# Shaping a nanobody against small archaeal modifier protein 2

The target is small archaeal modifier protein 2 from Methanosarcinaceae.

Target sequence: MSKKVHVRIQAGALCGAMEEISEQTVEIGENLTYENLLDILGINDGTVIVLNEGNAVPLDGIISSDKLTVMRVVSGG

Starting nanobody, numbered sequentially along the chain: QVQLQESGGGLVQAGGSLRLSCAASGSISSDAIVGWYRQAPGKQREFVAISVGDFRMYAGSVKGRFTISRDNAKNTVYLQMNSLEPEDTAVYYCNVRQGKSSYWGQGTQVTVSA

This is the structural model for those sequences.
């Protein structure tokens, strides 16, 4: 059984550039972690914060929402 | 390789304060994402506070009462916890993410009695 997760990727204030937003929907398995999702998206775990309804999540947790924000927080990347 | 050690937990009455420390065995990059998470019995680990550069973010339930900080010279991350409530009772973990690595401490117990 798979589920769809809407992922919004945005630059955070630390980048100093105009915000750029991209959005996509990803189908995932029921036991996928946030860090697994970042790997699928090709995003370096050490450069982002993942938000669920405005709250950061521990990346080793199982994805429990159908909407997520990935916020880039490390500049110079 | 970075090892993290939390300290400063304990038993405190509601309304009290505690300061948690997370000492790192090696350098923490200025770009590292540092944070505090907590886990109460029977619950999943939840976000408390995160810091990267000048950016800070707090869980809604602790905003205004908890403050994350770091002392780069001592390779230490802090969590100042004020106006503690019984609902804050949990094991508190610090986390450091830098490069492709994520490091967790072993946790420190905080118990807030009514």
């Amino acid at each position: 059984m798979s589920k769809k997760v809407h992922v919004r990727i945005q630059a955070g204030a630390l980048c100093g550039a105009m915000e750029e937003i991209s959005e996509q929907t990803v189908e995932i398995g029921e036991n996928l972690t946030y860090e697994n999702l970042l790997d699928i998206l090709g995003i370096n775990d050490g450069t982002v914060i993942v938000l669920n309804e405005g709250n950061a999540v521990p990346l080793d947790g199982i994805i429990s929402s159908d909407k997520l924000t990935v916020m880039r927080v490390v500049s110079g990347g | 390789q970075v090892q993290l050690q939390e300290s400063g937990g304990g038993l405190v009455q509601a309304g009290g304060s505690l300061r948690l420390s997370c000492a790192a065995s090696g350098s923490i990059s200025s770009d590292a994402i540092v944070g505090w998470y907590r886990q109460a019995p029977g619950k999943q680990r939840e976000f408390v506070a995160i810091s990267v550069g000048d950016f800070r973010m707090y869980a809604g339930s602790v905003k205004g009462r908890f403050t994350i900080s770091r002392d780069n010279a001592k390779n230490t991350v802090y969590l100042q916890m004020n106006s503690l409530e019984p609902e804050d009772t949990a094991v508190y973990y610090c986390n450091v993410r830098q490069g492709k690595s994520s490091y967790w401490g072993q946790g420190t117990q905080v118990t807030v009695s009514a």

All structures and effects on binding described here are computed predictions rather than measurements.

## Across the CDR loops

What verdict would you give I50Q, A59Y and K100S together? Strongly unfavourable; predicted binding falls far below that of the starting design, which remains the baseline. Originally, binder I50 rests against target I49, binder K100 grazes target N44, and binder A59 has no steady partner. The mutant cannot be placed reliably. A polar glutamine may suit the hydrophobic contact poorly, but no single replacement can be blamed.

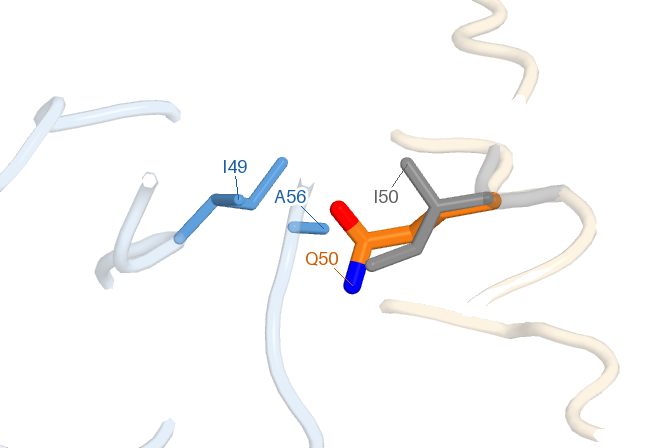
I50Q overlaid on the baseline pose, with the old side chain gray, the new one orange, and target I49 and A56 blue. Here and below, any dashes link polar atoms that lie close in one sampled model; only those that persist from model to model count as bonds in the text.

Does combining I33V, R56Y and S102H compromise recognition of the target? No, predicted recognition improves, and this mutant becomes the baseline. Binder H102 hydrogen-bonds to target E35 and lies against L59 and D60, where serine had no lasting contact. Binder V33 only brushes target I49, giving up isoleucine's contacts with G46, T47, V48 and V73, while binder position 56 stays unengaged. Binder K100 also gains salt bridges to target E35 and D39. Better pairing with these acidic residues may explain the gain, though the replacements share the credit.

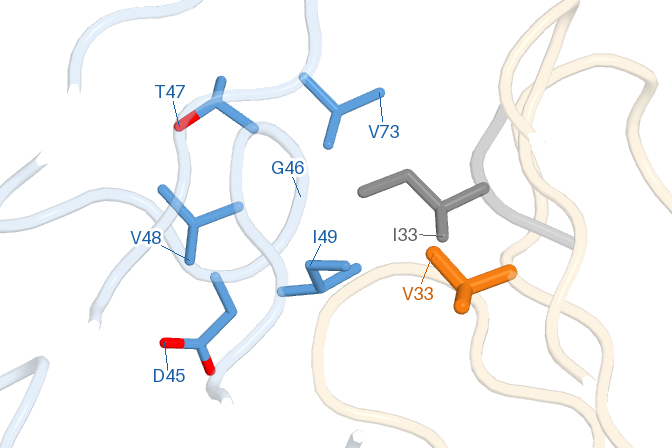
I33V beside target D45, G46, T47, V48, I49 and V73.

How, does G53L change binding? It boosts predicted binding and joins the baseline. Glycine in CDR2 made no steady contact, whereas leucine reaches target T47, V73, V74 and S75, and neighbouring binder I50 and V52 settle against target I49. Covering this largely nonpolar surface apparently outweighs the loss of binder R97's hydrogen bond to the target D45 backbone and binder K100's salt bridge to target E35.

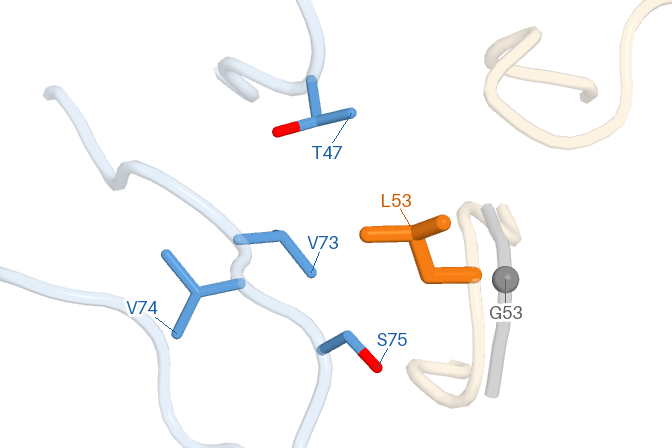
G53L with target T47, V73, V74 and S75.

Gain, loss or no change from H102T? A large predicted loss, so histidine stays in CDR3. Threonine still touches target D60 but loses the hydrogen bond to E35 and the contact with L59. It is probably too short to span the same stretch as the histidine ring.

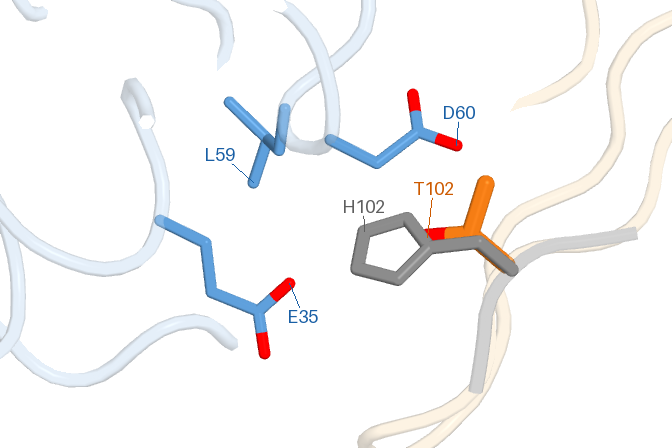
H102T near target E35, L59 and D60.

## Where CDR2 and CDR3 meet the target

Do V52Y, F55I and R97K together raise, lower or preserve binding? They lower predicted binding sharply and are dropped. In the baseline, binder V52 and F55 between them cover target T47, I49, M71 and V73, while binder R97 hydrogen-bonds to the target backbone at G46 and V48. The mutant has no dependable bound arrangement, so its contacts cannot show which replacement does the harm.

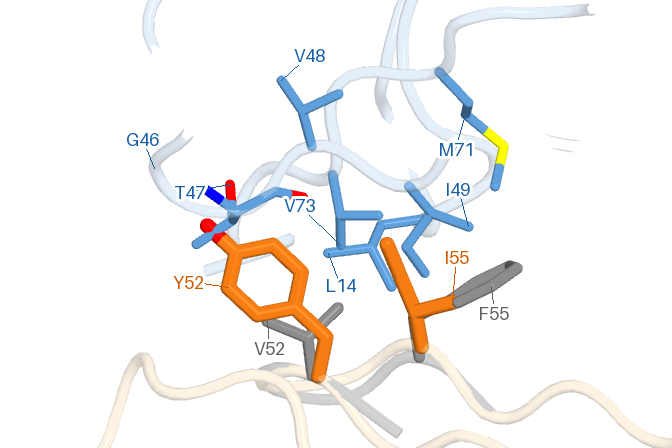
F55I and V52Y overlaid on the baseline pose, with target residues including T47, I49, M71 and V73.

What is the verdict on R97Y alone? Very unfavourable; modelled binding drops steeply, and arginine is kept. Besides bonding to the backbone of target G46 and V48, arginine leans on L59. The mutant's placement is uncertain, but a rigid tyrosine seems unlikely to mimic a flexible side chain whose tip can donate hydrogen bonds to several carbonyls at once.

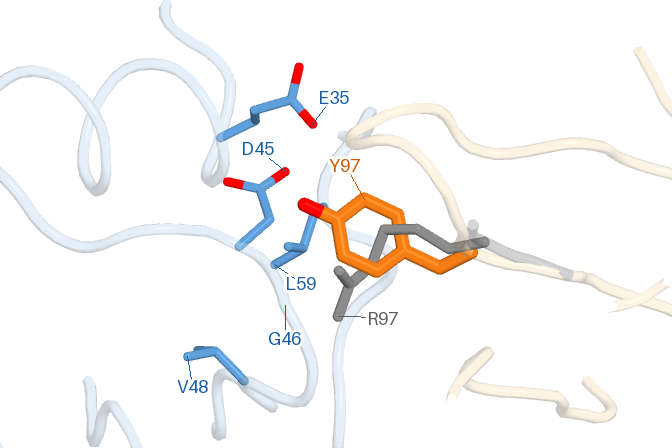
R97Y overlaid on the baseline pose, with target E35, D45, G46, V48 and L59.

Do I50V, V52L and K100I compromise recognition? Yes, predicted recognition is severely compromised, and the baseline stands. There, binder I50 meets target I49 and A56, binder V52 meets target T47, I49 and V73, and binder K100 forms salt bridges with target D39 and D45. No convincing complex emerges for the mutant. The lost charge, the reshaped hydrophobic surface or both could be responsible.

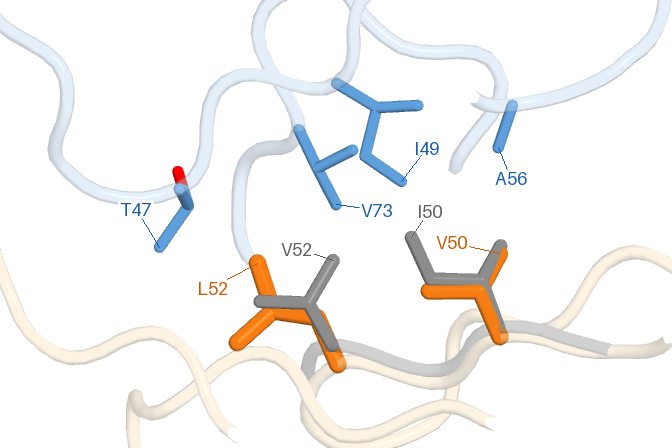
V52L and I50V overlaid on the baseline pose, with target T47, I49, A56 and V73.

How does K100Y change binding? It erodes predicted binding badly, so lysine remains. Lysine lies along target E35 and pairs with D39 and D45, whereas the mutant finds no trustworthy position on the target. Tyrosine is bulky and uncharged, which probably makes it a poor partner for this cluster of carboxylates.

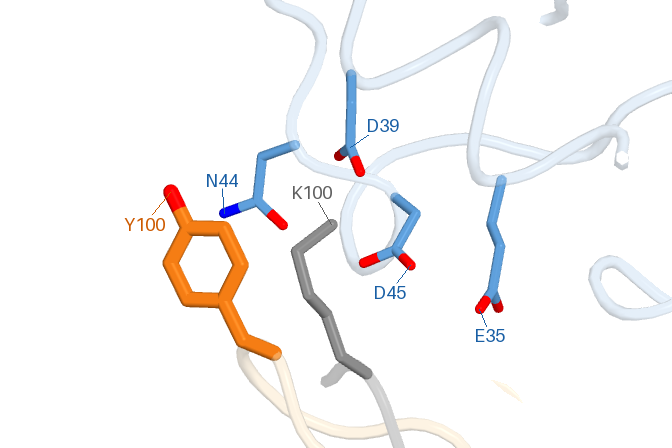
K100Y with target E35, D39, N44 and D45.

Gain, loss or no change from I50F? A large computed loss, and the replacement is discarded. Phenylalanine touches target I49 and A56 just as isoleucine does, but binder V52 loses target T47 and I49, and binder L53 also loses T47. The larger ring may keep its own partners while nudging the rest of CDR2 out of place.

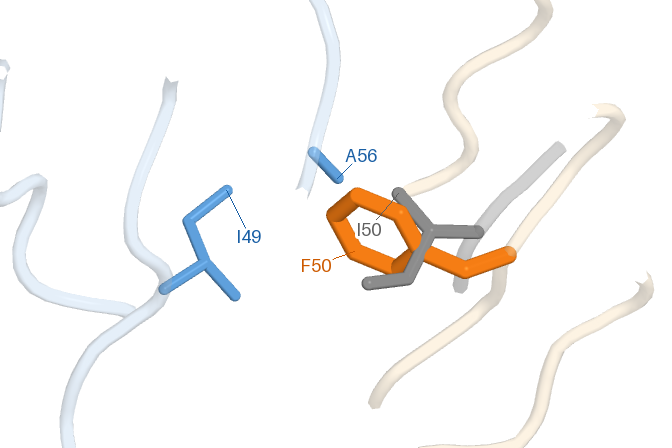
I50F beside target I49 and A56.

Does the combination of V34S, S101Q and H102T raise, lower or preserve binding? It lowers predicted binding greatly, leaving the baseline unchanged. Binder positions 34 and 101 have no steady target partner before or after. Threonine 102 only skims target D60, without histidine's contacts to E35 and L59. H102T was very costly alone and may be explanation enough, although the other replacements could contribute.

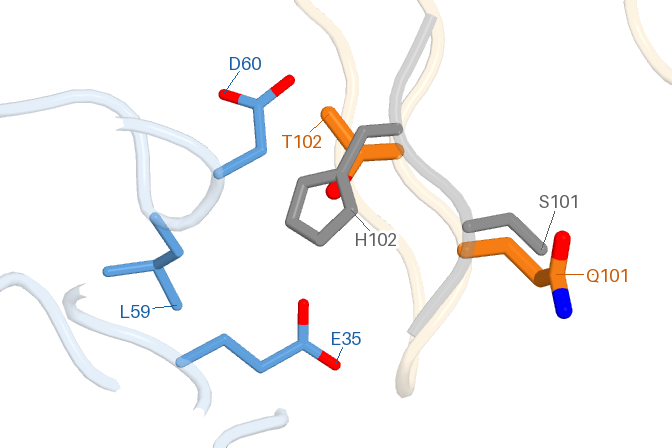
H102T and S101Q near target E35, L59 and D60.

## CDR2 and the target's hydrophobic surface

What verdict would you give F55G? Strongly unfavourable; expected binding goes far down, and glycine is not adopted. Phenylalanine covers target I49, M71 and V73, while glycine makes only glancing contact with L14. Binder I50 and V52 also lose target I49. Removing the side chain probably uncovers nonpolar surface and loosens the loop.

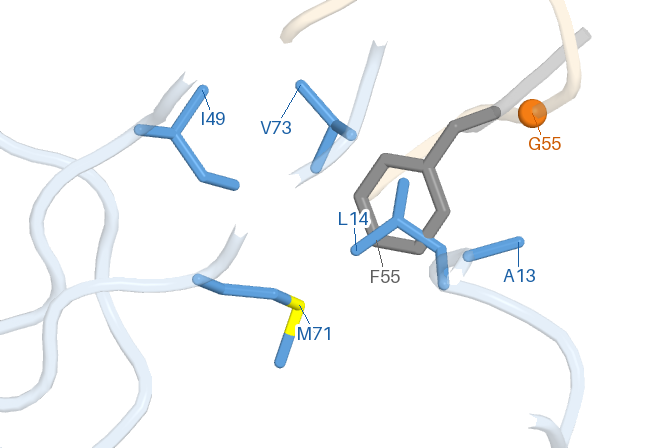
F55G with target A13, L14, I49, M71 and V73.

Does I50S compromise recognition? Yes, modelled recognition suffers heavily, so isoleucine stays. The mutant cannot be positioned with confidence, and serine is probably too small and polar to replace isoleucine against target I49 and A56. Taken with I50F, this suggests that the position needs both hydrophobicity and a particular size.

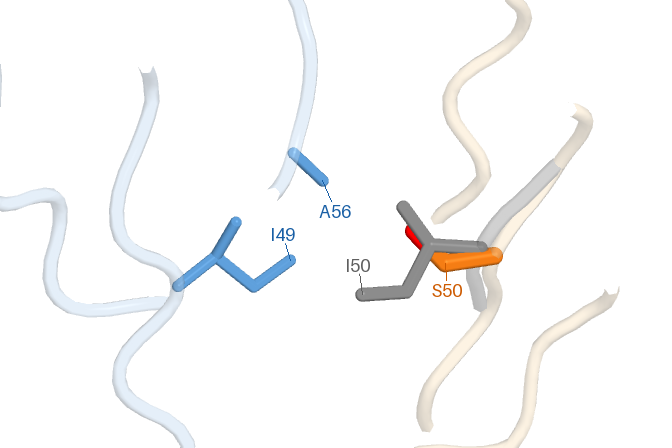
I50S overlaid on the baseline pose, with target I49 and A56.

How does F55Y change binding? It leaves predicted binding about as is, and the baseline keeps phenylalanine. Either ring lies against target I49, M71 and V73. The added hydroxyl appears to be tolerated without finding a useful partner.

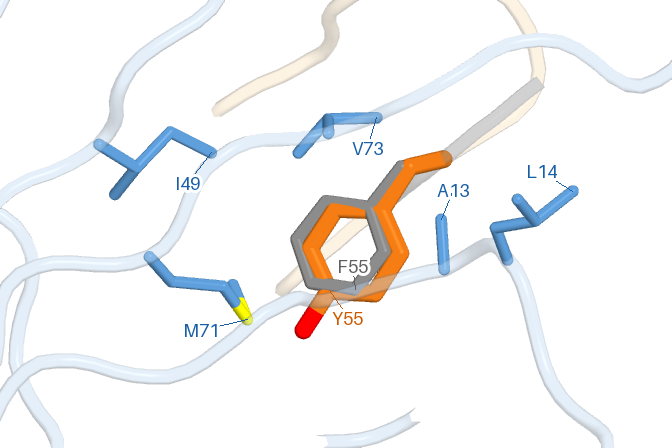
F55Y beside target A13, L14, I49, M71 and V73.

## The target's acidic patch

Gain, loss or no change from K100H? A predicted loss, though milder than with tyrosine, and lysine is retained. Histidine hydrogen-bonds to target D45 but lacks lysine's salt bridges to D39 and D45 and its contact with E35. A shorter, mostly neutral side chain seems to be only a partial substitute for a long, positive one.

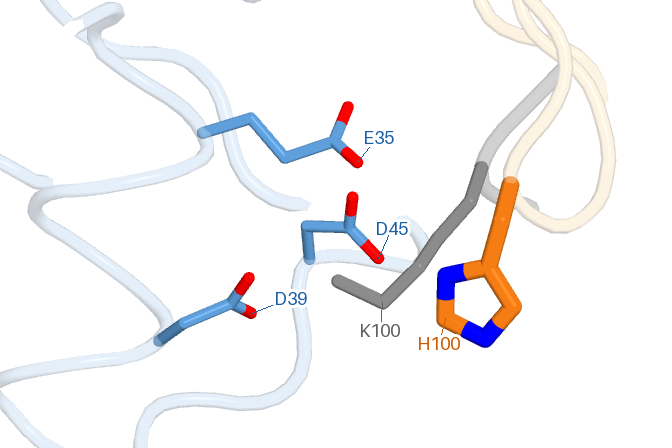
K100H among target E35, D39 and D45.

## Around the tip of CDR2

Does D54E raise, lower or preserve binding? It roughly preserves predicted binding and is not carried forward. Aspartate just grazes target S75, while the longer glutamate rests against L14. The charge is unchanged, and the switch of partners brings no evident benefit.

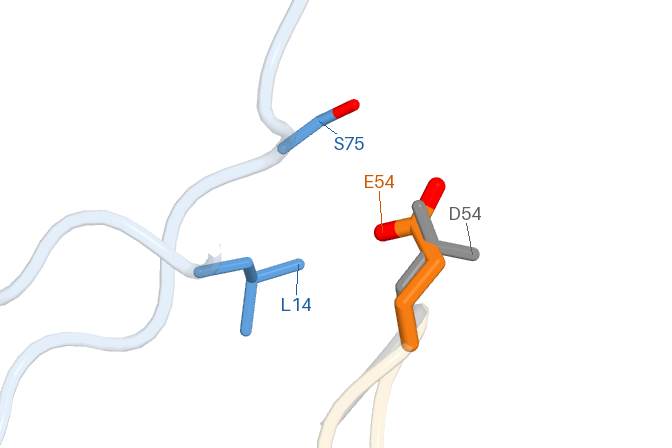
D54E with target L14 and S75.

What is the verdict on F55Q? Favourable; predicted binding goes up, and this mutant becomes the baseline. Glutamine leaves the ring's partners, target I49, M71 and V73, to lie against A13 and L14 and hydrogen-bond to the backbone of L14 and V74. These bonds apparently more than repay the lost hydrophobic contact, even though binder V52 also loses target I49 and binder L53 loses target V73.

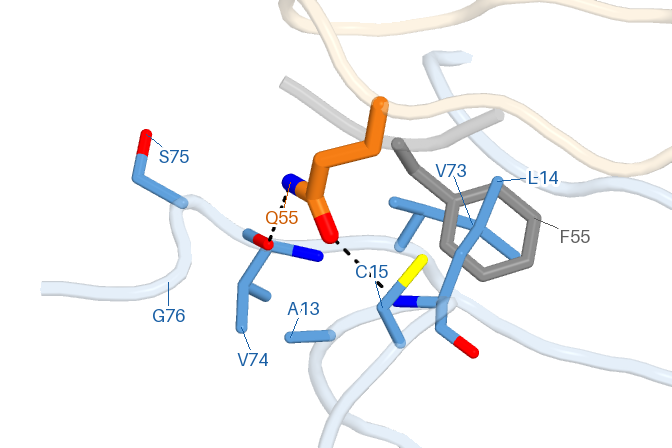
F55Q near target A13, L14, C15, V73, V74, S75 and G76.

Does V52Y on its own compromise recognition? Yes, predicted recognition is greatly compromised, and valine stays. Valine sits against target T47 and V73, while the mutant yields no reliable bound structure. The likeliest reading is that tyrosine is too large for the space between CDR2 and the target.

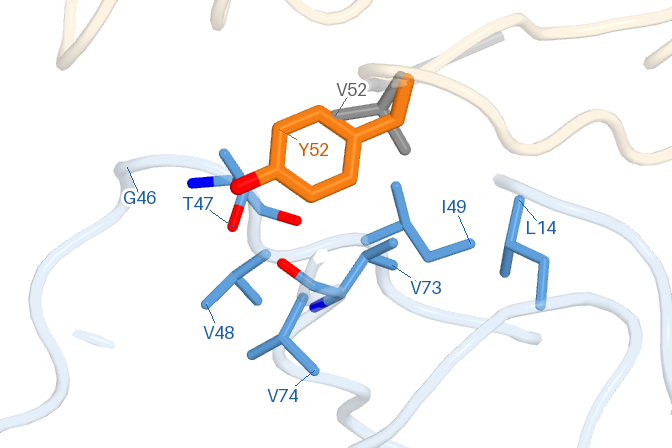
V52Y overlaid on the baseline pose, with target residues including T47, I49, V73 and V74.

## The whole interface

The best design carries I33V, G53L, F55Q, R56Y and S102H. It is predicted to bind far better than the starting nanobody, with a confidently modelled interface.

Its sequence: QVQLQESGGGLVQAGGSLRLSCAASGSISSDAVVGWYRQAPGKQREFVAISVLDQYMYAGSVKGRFTISRDNAKNTVYLQMNSLEPEDTAVYYCNVRQGKSHYWGQGTQVTVSA

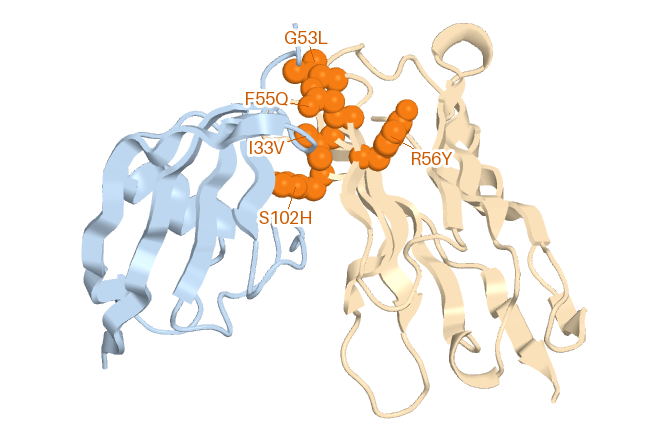
The whole complex, with the target pale blue, the binder pale orange and side chains that differ from the start as orange spheres.

What does this target want from a binder? In CDR2, the predictions favour aliphatic side chains of fitting size: I50 against target I49 and A56, V52 against target T47 and V73, and L53 against target T47 and V74. At binder position 55 an aromatic ring serves, but a glutamine that bonds to the target backbone does better.

In CDR3, they favour positive charge and hydrogen bonding with enough reach: R97 for the backbone of target G46 and V48, K100 for target D39 and D45, and H102 for target E35, L59 and D60. Binder framework residues Y37, F47 and W104 add aromatic contacts along target N55 to P58, though no mutant tests them.

The predictions argue against large rings at binder positions 50 and 52, serine at 50, glycine at 55, tyrosine at 97, loss of the positive charge at 100, and shortening 102 to threonine.